# A nanobody against a Bacteroidota PepSY-like protein

Our target was a beta-lactamase-inhibitor-like, PepSY-like domain-containing protein from Bacteroidota, possibly a single domain of it.

Target sequence: MKKVFVAILISLFTLVSYSQEFDPRLEKHFGKDKLLYWQKNYPDSLGYYEFVIDNAFLIMDEKIVSARLGDEKVKEIEIPNFEDILCNHQLMDIFSLGIQIDPNRYQYIKIKDEPYYLYIKPGDYLWNKYQAGKNN

The site combined a stretch of largely hydrophobic strand with the helices and loops around it, and the binder facing it was a nanobody.

Starting sequence: QVQLVESGGGMVQPGGSLRLSCAASGFTFSDHDMSWVRRAPGKGPEWVSDINDDGSYTYYADSVKGRFTISRDNAKNTLYLQMNSLKPEDTALYYCVKFNVENRILSLSWGQGTQVTVSS

Predicted starting complex, target first:
């Protein structure tokens, strides 16, 4: 229903169709041709990555992580403009940061020069949550 | 309005067992990761165990692994900690902890705690 409302602009409006516009972060990482291919042939692949890019991570205060793990062997990354993500609800593109999602384990990633970690959810968990939300 | 009420603590001899419960209200329990955290006299908090929202993933501190079992009953809004083979060093105030998420930032809500005393 929503897609029809925005499809204003090719015939009446030179139609803008929601089904033809992808998340810019996904377009940057996968390319529009790949996303169109998934939309047509493997819609769960598209839906899964649409879910993952926003749902795969949490930001966790280092005091909580230190009390929880006490392990110093944690990967560290730089996140440009982290204050915008933290304060302004800017979208983070975990794929552009080179983060690989472990299928079976939660991961901690230290954010360089910040008192925070990323807490990355397992791939199997994310898939199951995507599937559960899809059927609702 | 979040309420976390721990129970099941008490005095027990070394080698004994206790089962802690945490009755949760004021939020949708099944949407939240939960933890048990303990504080021994004169020490800072020690993370004992975690469980995610649907119970599919658990974590245990090395000091309790193999002896303690975290579980949850989402139908009863209750978190559990089964503690076996208790040692004097397990003596602490045990807290039920709820993870809050706001704008992807995680914060904590704490219960009042239940005392576990393992007397040598």
């Amino acid at each position: 229903m929503k897609k029809v409302f925005v499809a204003i602009l090719i015939s009446l409006f030179t139609l803008v169709s929601y089904s033809q516009e992808f998340d810019p972060r996904l377009e940057k990482h996968f390319g529009k041709d790949k996303l169109l291919y998934w939309q047509k042939n493997y819609p769960d692949s598209l839906g899964y990555y649409e879910f993952v890019i926003d749902n795969a991570f949490l930001i966790m205060d280092e005091k909580i992580v230190s009390a929880r793990l006490g392990d110093e062997k944690v990967k560290e990354i730089e996140i440009p403009n982290f204050e915008d993500i933290l304060c302004n609800h800017q979208l983070m593109d975990i794929f552009s940061l080179g983060i690989q999602i472990d299928p079976n384990r939660y991961q901690y990633i230290k954010i360089k020069d910040e008192p925070y970690y990323l807490y990355i959810k397992p791939g199997d968990y994310l898939w199951n949550k995507y599937q559960a939300g899809k059927n609702n | 309005q979040v309420q976390l009420v721990e129970s099941g603590g008490g005095m027990v001899q070394p080698g004994g067992s206790l089962r802690l419960s945490c009755a949760a209200s004021g939020f949708t329990f099944s949407d939240h990761d939960m933890s048990w955290v303990r504080r021994a006299p004169g020490k800072g908090p020690e993370w004992v165990s975690d469980i995610n929202d649907d119970g599919s993933y658990t974590y245990y501190a090395d000091s309790v692994k193999g002896r303690f079992t975290i579980s949850r009953d989402n139908a009863k809004n209750t978190l559990y900690l089964q503690m076996n083979s208790l040692k004097p060093e397990d003596t602490a105030l045990y807290y039920c902890v709820k993870f809050n998420v706001e704008n992807r930032i995680l914060s904590l809500s704490w219960g009042q705690g239940t005392q576990v005393t393992v007397s040598s």

Every structure and every effect on binding here was inferred by computer, and none was measured. Residues were numbered sequentially along each chain, without an antibody numbering scheme.

In the starting model, the binder's CDR3 loop ran along the target strand from F57 to M60. CDR2 reached target Y106, P122, Y125 and K129. Binder W47, in the framework, rested against target I64, A67 and R68, while binder D50 formed a salt bridge with that same arginine. Each round was compared with the baseline, meaning the best design up to that point.

## Round 1: N103→L

We began in CDR3 with N103→L, replacing an asparagine that only grazed target H89. The variant was inferior by the score, so the starting design remained the baseline. No reliable bound arrangement emerged, and so faint an original contact did little to explain the loss.

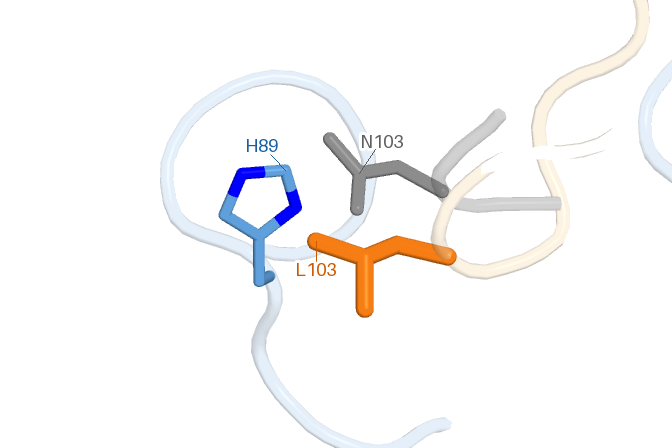
Binder N103→L beside target H89, with the old side chain gray, the new one orange and the target blue. These views use one predicted model apiece and draw its polar contacts as dashes; the description keeps to bonds found in a majority of the models.

## Round 2: R104→F

Next came R104→F. The binder's arginine had lain against target D54 and F57, making a salt bridge to D54 and a hydrogen bond to its backbone, while its own backbone bonded to that of target I59.

By the score, phenylalanine was inferior, and we kept the baseline. The complex was too uncertain to read, but a ring without polar groups may have been a poor partner for target D54.

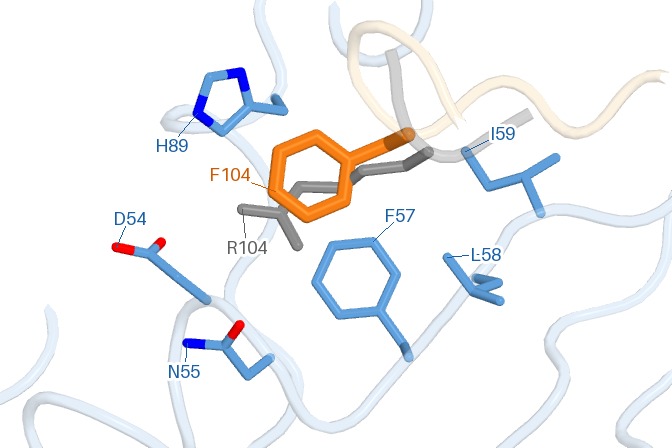
Binder R104→F among target D54, F57, I59 and their neighbours.

## Round 3: D53→F

In CDR2, D53→F replaced an aspartate that touched and hydrogen-bonded to target Y125 and formed a salt bridge with target K129. This change proved inferior by the score and was dropped. The model could not place the binder with confidence. Phenylalanine could supply neither polar interaction, which was the likely cost.

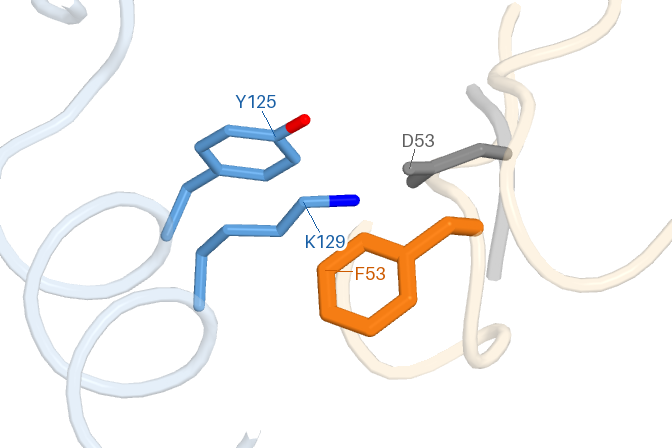
Binder D53→F near target Y125 and K129.

## Round 4: D53→I

With D53→I, a branched aliphatic side chain replaced the same binder aspartate, the partner of target Y125 and K129. The result was far inferior to the baseline by the score. Again there were no trustworthy contacts to inspect, though a second hydrophobic replacement faring badly suggested that the aspartate's charge and hydrogen bond mattered.

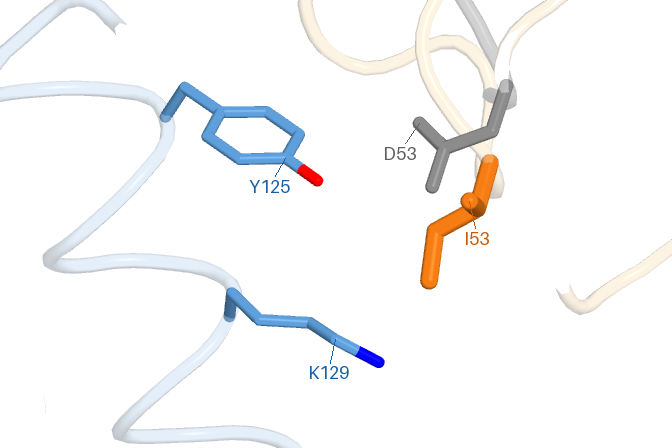
Binder D53→I facing target Y125 and K129.

## Round 5: R104→H

Back in CDR3, R104→H put a compact polar ring in place of the arginine that engaged target D54, F57 and I59. Histidine was superior by the score, and this design became the baseline.

Binder H104 retained the hydrogen bond to the backbone of target D54, the contact with F57 and the backbone pairing with I59. The salt bridge was gone, so it was apparently dispensable. Histidine may have suited this spot because, unlike phenylalanine, it offered a ring that could also donate a hydrogen bond.

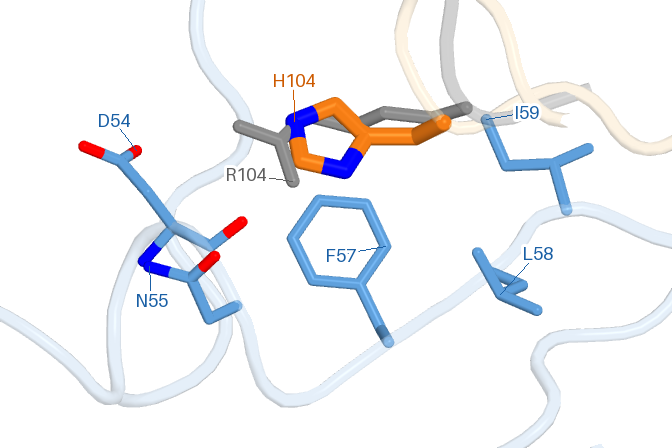
Binder R104→H with target D54, N55, F57, L58 and I59.

## Round 6: L108→A

The change L108→A cut a CDR3 leucine, which leaned on target I64, down to a methyl side chain. By the score it was far inferior, and leucine stayed. The prediction gave no dependable complex. Alanine was probably too short to cover the isoleucine on the target's helix.

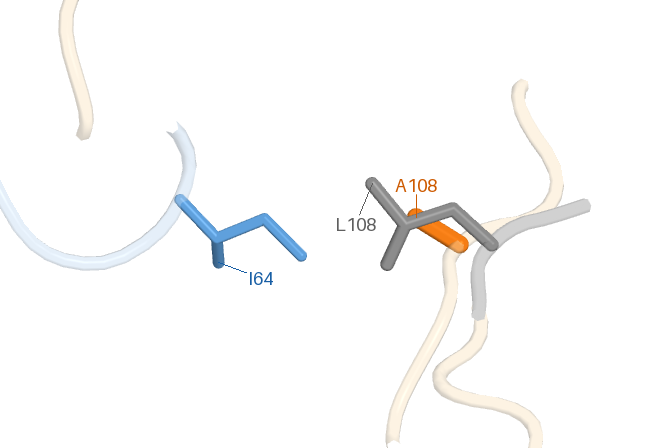
Binder L108→A opposite target I64.

## Round 7: L108→W

Then L108→W placed a much larger side chain at that contact with target I64. This variant also came out far inferior to the baseline by the score, with its position on the target unresolved. Hydrophobicity alone seemed insufficient, and the broad, rigid indole may not have fitted where leucine had.

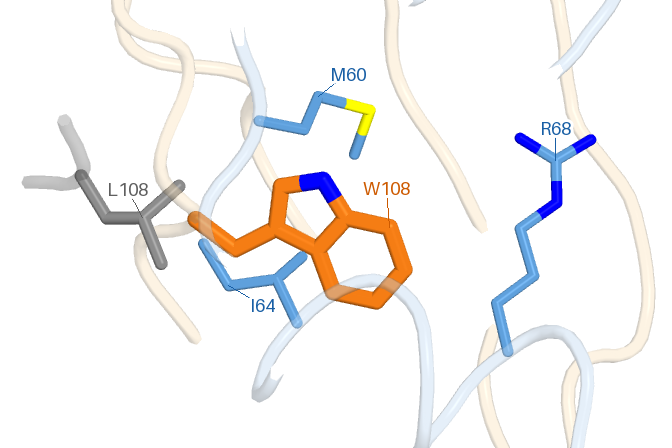
Binder L108→W amid target M60, I64 and R68.

## Round 8: Y57→N

In the baseline, binder Y57 of CDR2 nestled against the target loop residues N104, Y106 and P122. Y57→N exchanged its ring for a small amide. We got a far inferior design by the score and set it aside. Without a credible bound model, the reason remained an inference: asparagine lacked the broad face that tyrosine had offered to the target's aromatic and proline rings.

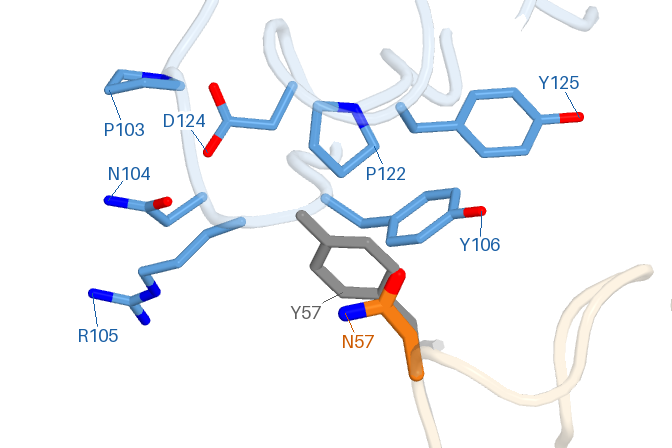
Binder Y57→N, overlaid on the earlier design's pose, with target residues including N104, Y106 and P122.

## Round 9: H104→P

H104→P replaced the binder histidine that touched target F57 and hydrogen-bonded to the backbones of target D54 and I59. Proline was far inferior by the score, so histidine was retained. No convincing complex was predicted. Proline, with its constrained backbone and missing amide hydrogen, could have disrupted the pairing with the target strand, besides removing histidine's polar ring.

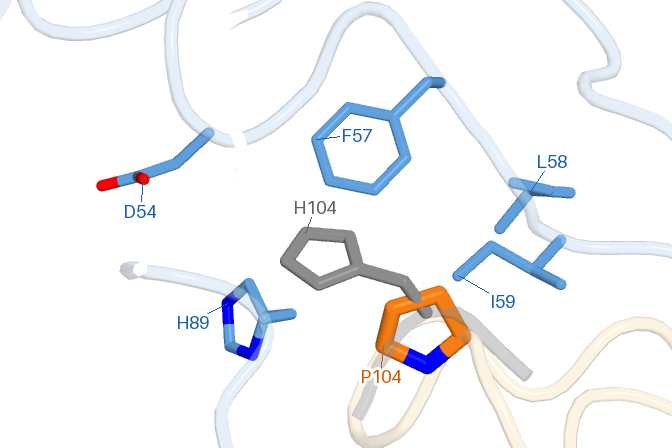
Binder H104→P alongside target D54, F57, L58, I59 and H89.

## Round 10: L108→V

With L108→V, the binder side chain against target I64 lost one carbon. The design was about level by the score, and the baseline kept its leucine.

Valine still reached target I64, although two hydrogen bonds disappeared elsewhere, from binder Y59 to the backbone of target R68 and from binder N103 to target H89. Taken with alanine and tryptophan, this pointed to a preference for a medium-sized aliphatic residue.

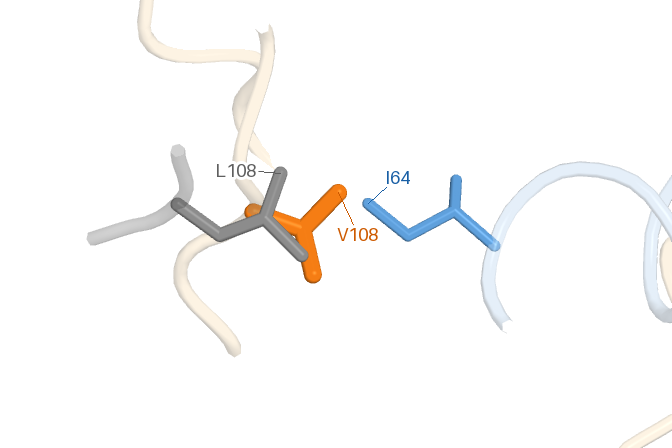
Binder L108→V next to target I64.

## Round 11: D53→Y

D53→Y offered a ring with a hydroxyl where the binder's aspartate bonded to target Y125 and K129. The score marked it far inferior, and it went no further. Its contacts could not be assigned reliably. A hydroxyl on a bulky ring apparently could not stand in for a short carboxylate, consistent with the phenylalanine and isoleucine results.

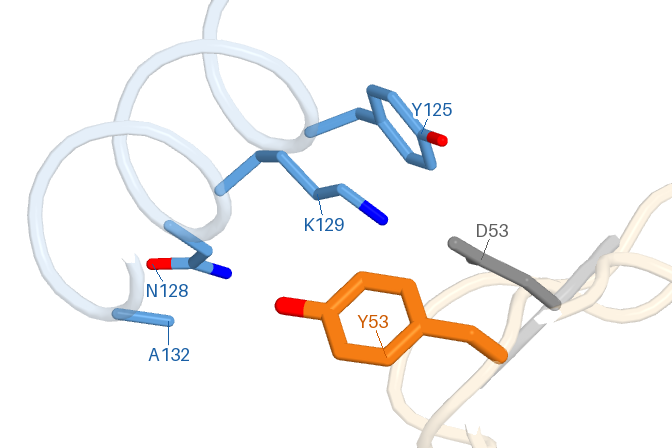
Binder D53→Y near target Y125, N128, K129 and A132.

## Round 12: Y57→I

Y57→I substituted an aliphatic side chain for the binder ring lying on target N104, Y106 and P122. Against the baseline, it was far inferior by the score, and the binder found no well-defined placement. Since both a polar and a hydrophobic replacement had lost heavily, tyrosine's reach and flat shape probably mattered.

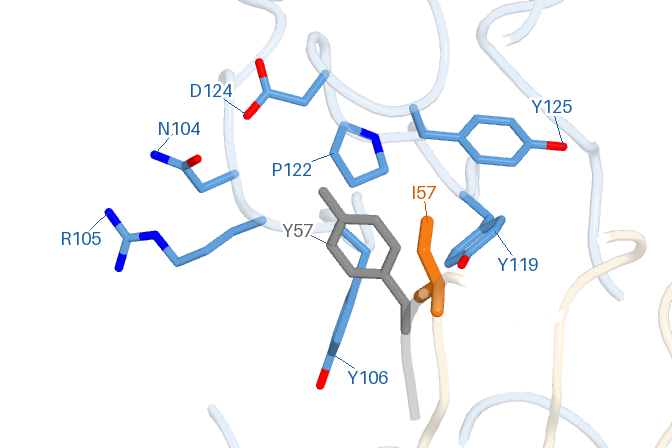
Binder Y57→I with target N104, Y106, P122 and surrounding residues.

## Round 13: L106→V

In CDR3, L106→V shortened a residue that contacted target M60 and shared a backbone hydrogen bond with target I59. Valine was far superior by the score and joined H104 in the new baseline.

Binder V106 preserved both interactions and added contact with target L58. Nearby, binder F99 now met target M60 and binder H104 settled against target I59, while the hydrogen bond from binder N103 to target H89 was lost. Valine's beta-branching, which favors an extended backbone, may have helped the loop sit more closely along the target strand.

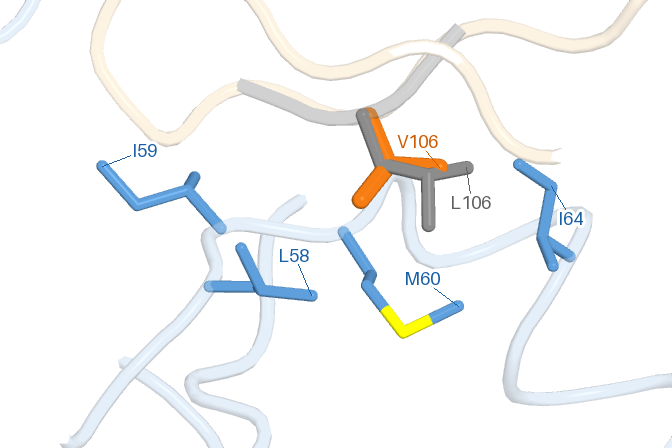
Binder L106→V beside target L58, I59, M60 and I64.

## Round 14: F99→W

F99→W enlarged the CDR3 ring that now touched target M60. This gave a superior design by the score, and we carried it forward as the baseline. Binder W99 stayed on target M60 and also reached target Y119. The larger ring plausibly helped by spanning both residues and covering more nonpolar surface.

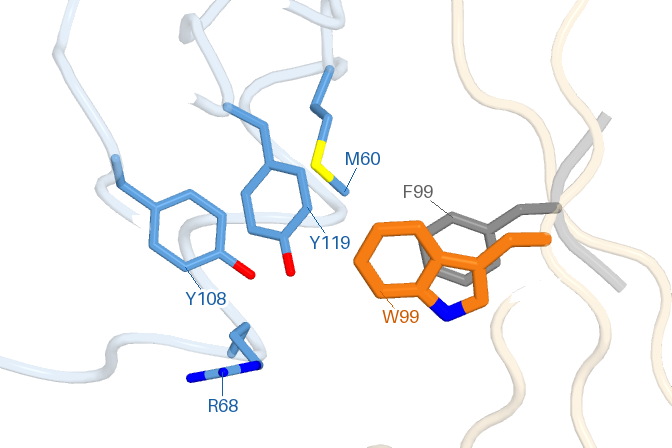
Binder F99→W among target M60, R68, Y108 and Y119.

## Round 15: D54→Y

D54→Y changed the binder's own D54, in CDR2, which only brushed target Y125 and K129. By the score, the result was essentially unchanged, and the aspartate stayed. Tyrosine did lie against both target residues, but the added contact brought no clear predicted benefit, suggesting a more tolerant position than its neighbour, binder D53.

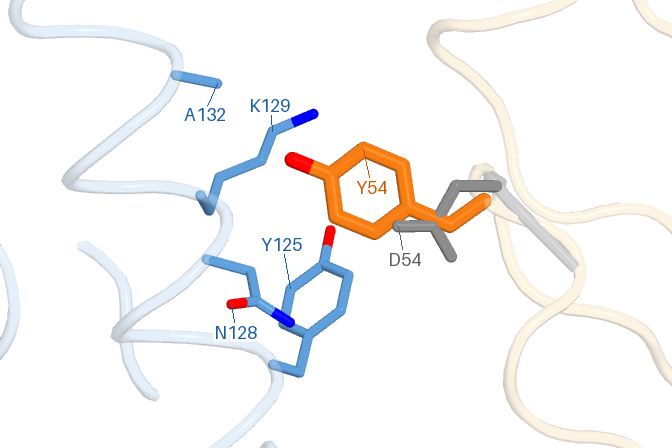
Binder D54→Y facing target Y125, N128, K129 and A132.

## What this target wants from a binder

The best design was the one from round 14, carrying F99→W/R104→H/L106→V. It was far superior to the start by the score, and its interface was predicted with confidence.

Final sequence: QVQLVESGGGMVQPGGSLRLSCAASGFTFSDHDMSWVRRAPGKGPEWVSDINDDGSYTYYADSVKGRFTISRDNAKNTLYLQMNSLKPEDTALYYCVKWNVENHIVSLSWGQGTQVTVSS

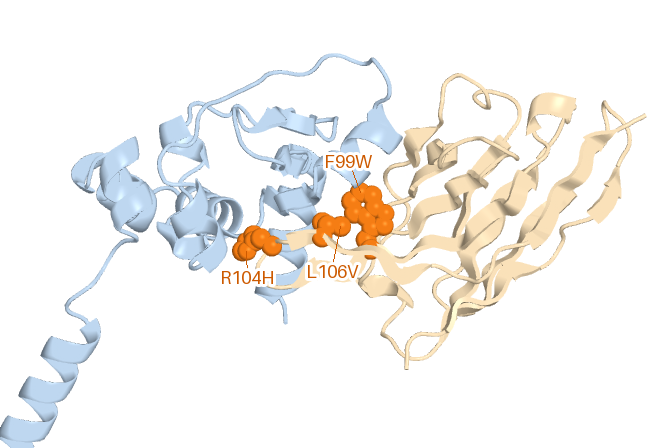
The whole final complex, with the target pale blue, the binder pale orange and the side chains of F99→W/R104→H/L106→V as orange spheres.

The predictions favored a CDR3 paired with the backbone of target I59 through binder positions 104 and 106. They preferred histidine at 104, able to hydrogen-bond to target D54 while touching F57, and compact valine at 106, against target L58 and M60. Binder position 99 benefited from tryptophan across target M60 and Y119, whereas position 108 suited leucine or valine against target I64.

In CDR2, they favored keeping binder D53 for target Y125 and K129, and binder Y57 for the target loops. Binder W47, D50, N52, V101 and I105 also made contacts in the final model, but were never varied.

The changes to avoid, by these predictions, were hydrophobic or aromatic replacements of binder D53, loss of the ring at 57, leucine at 103, phenylalanine or proline at 104, and very small or very large residues at 108. Overall, the favored side chains matched the local shape and preserved key hydrogen bonds, and extra bulk helped only at position 99.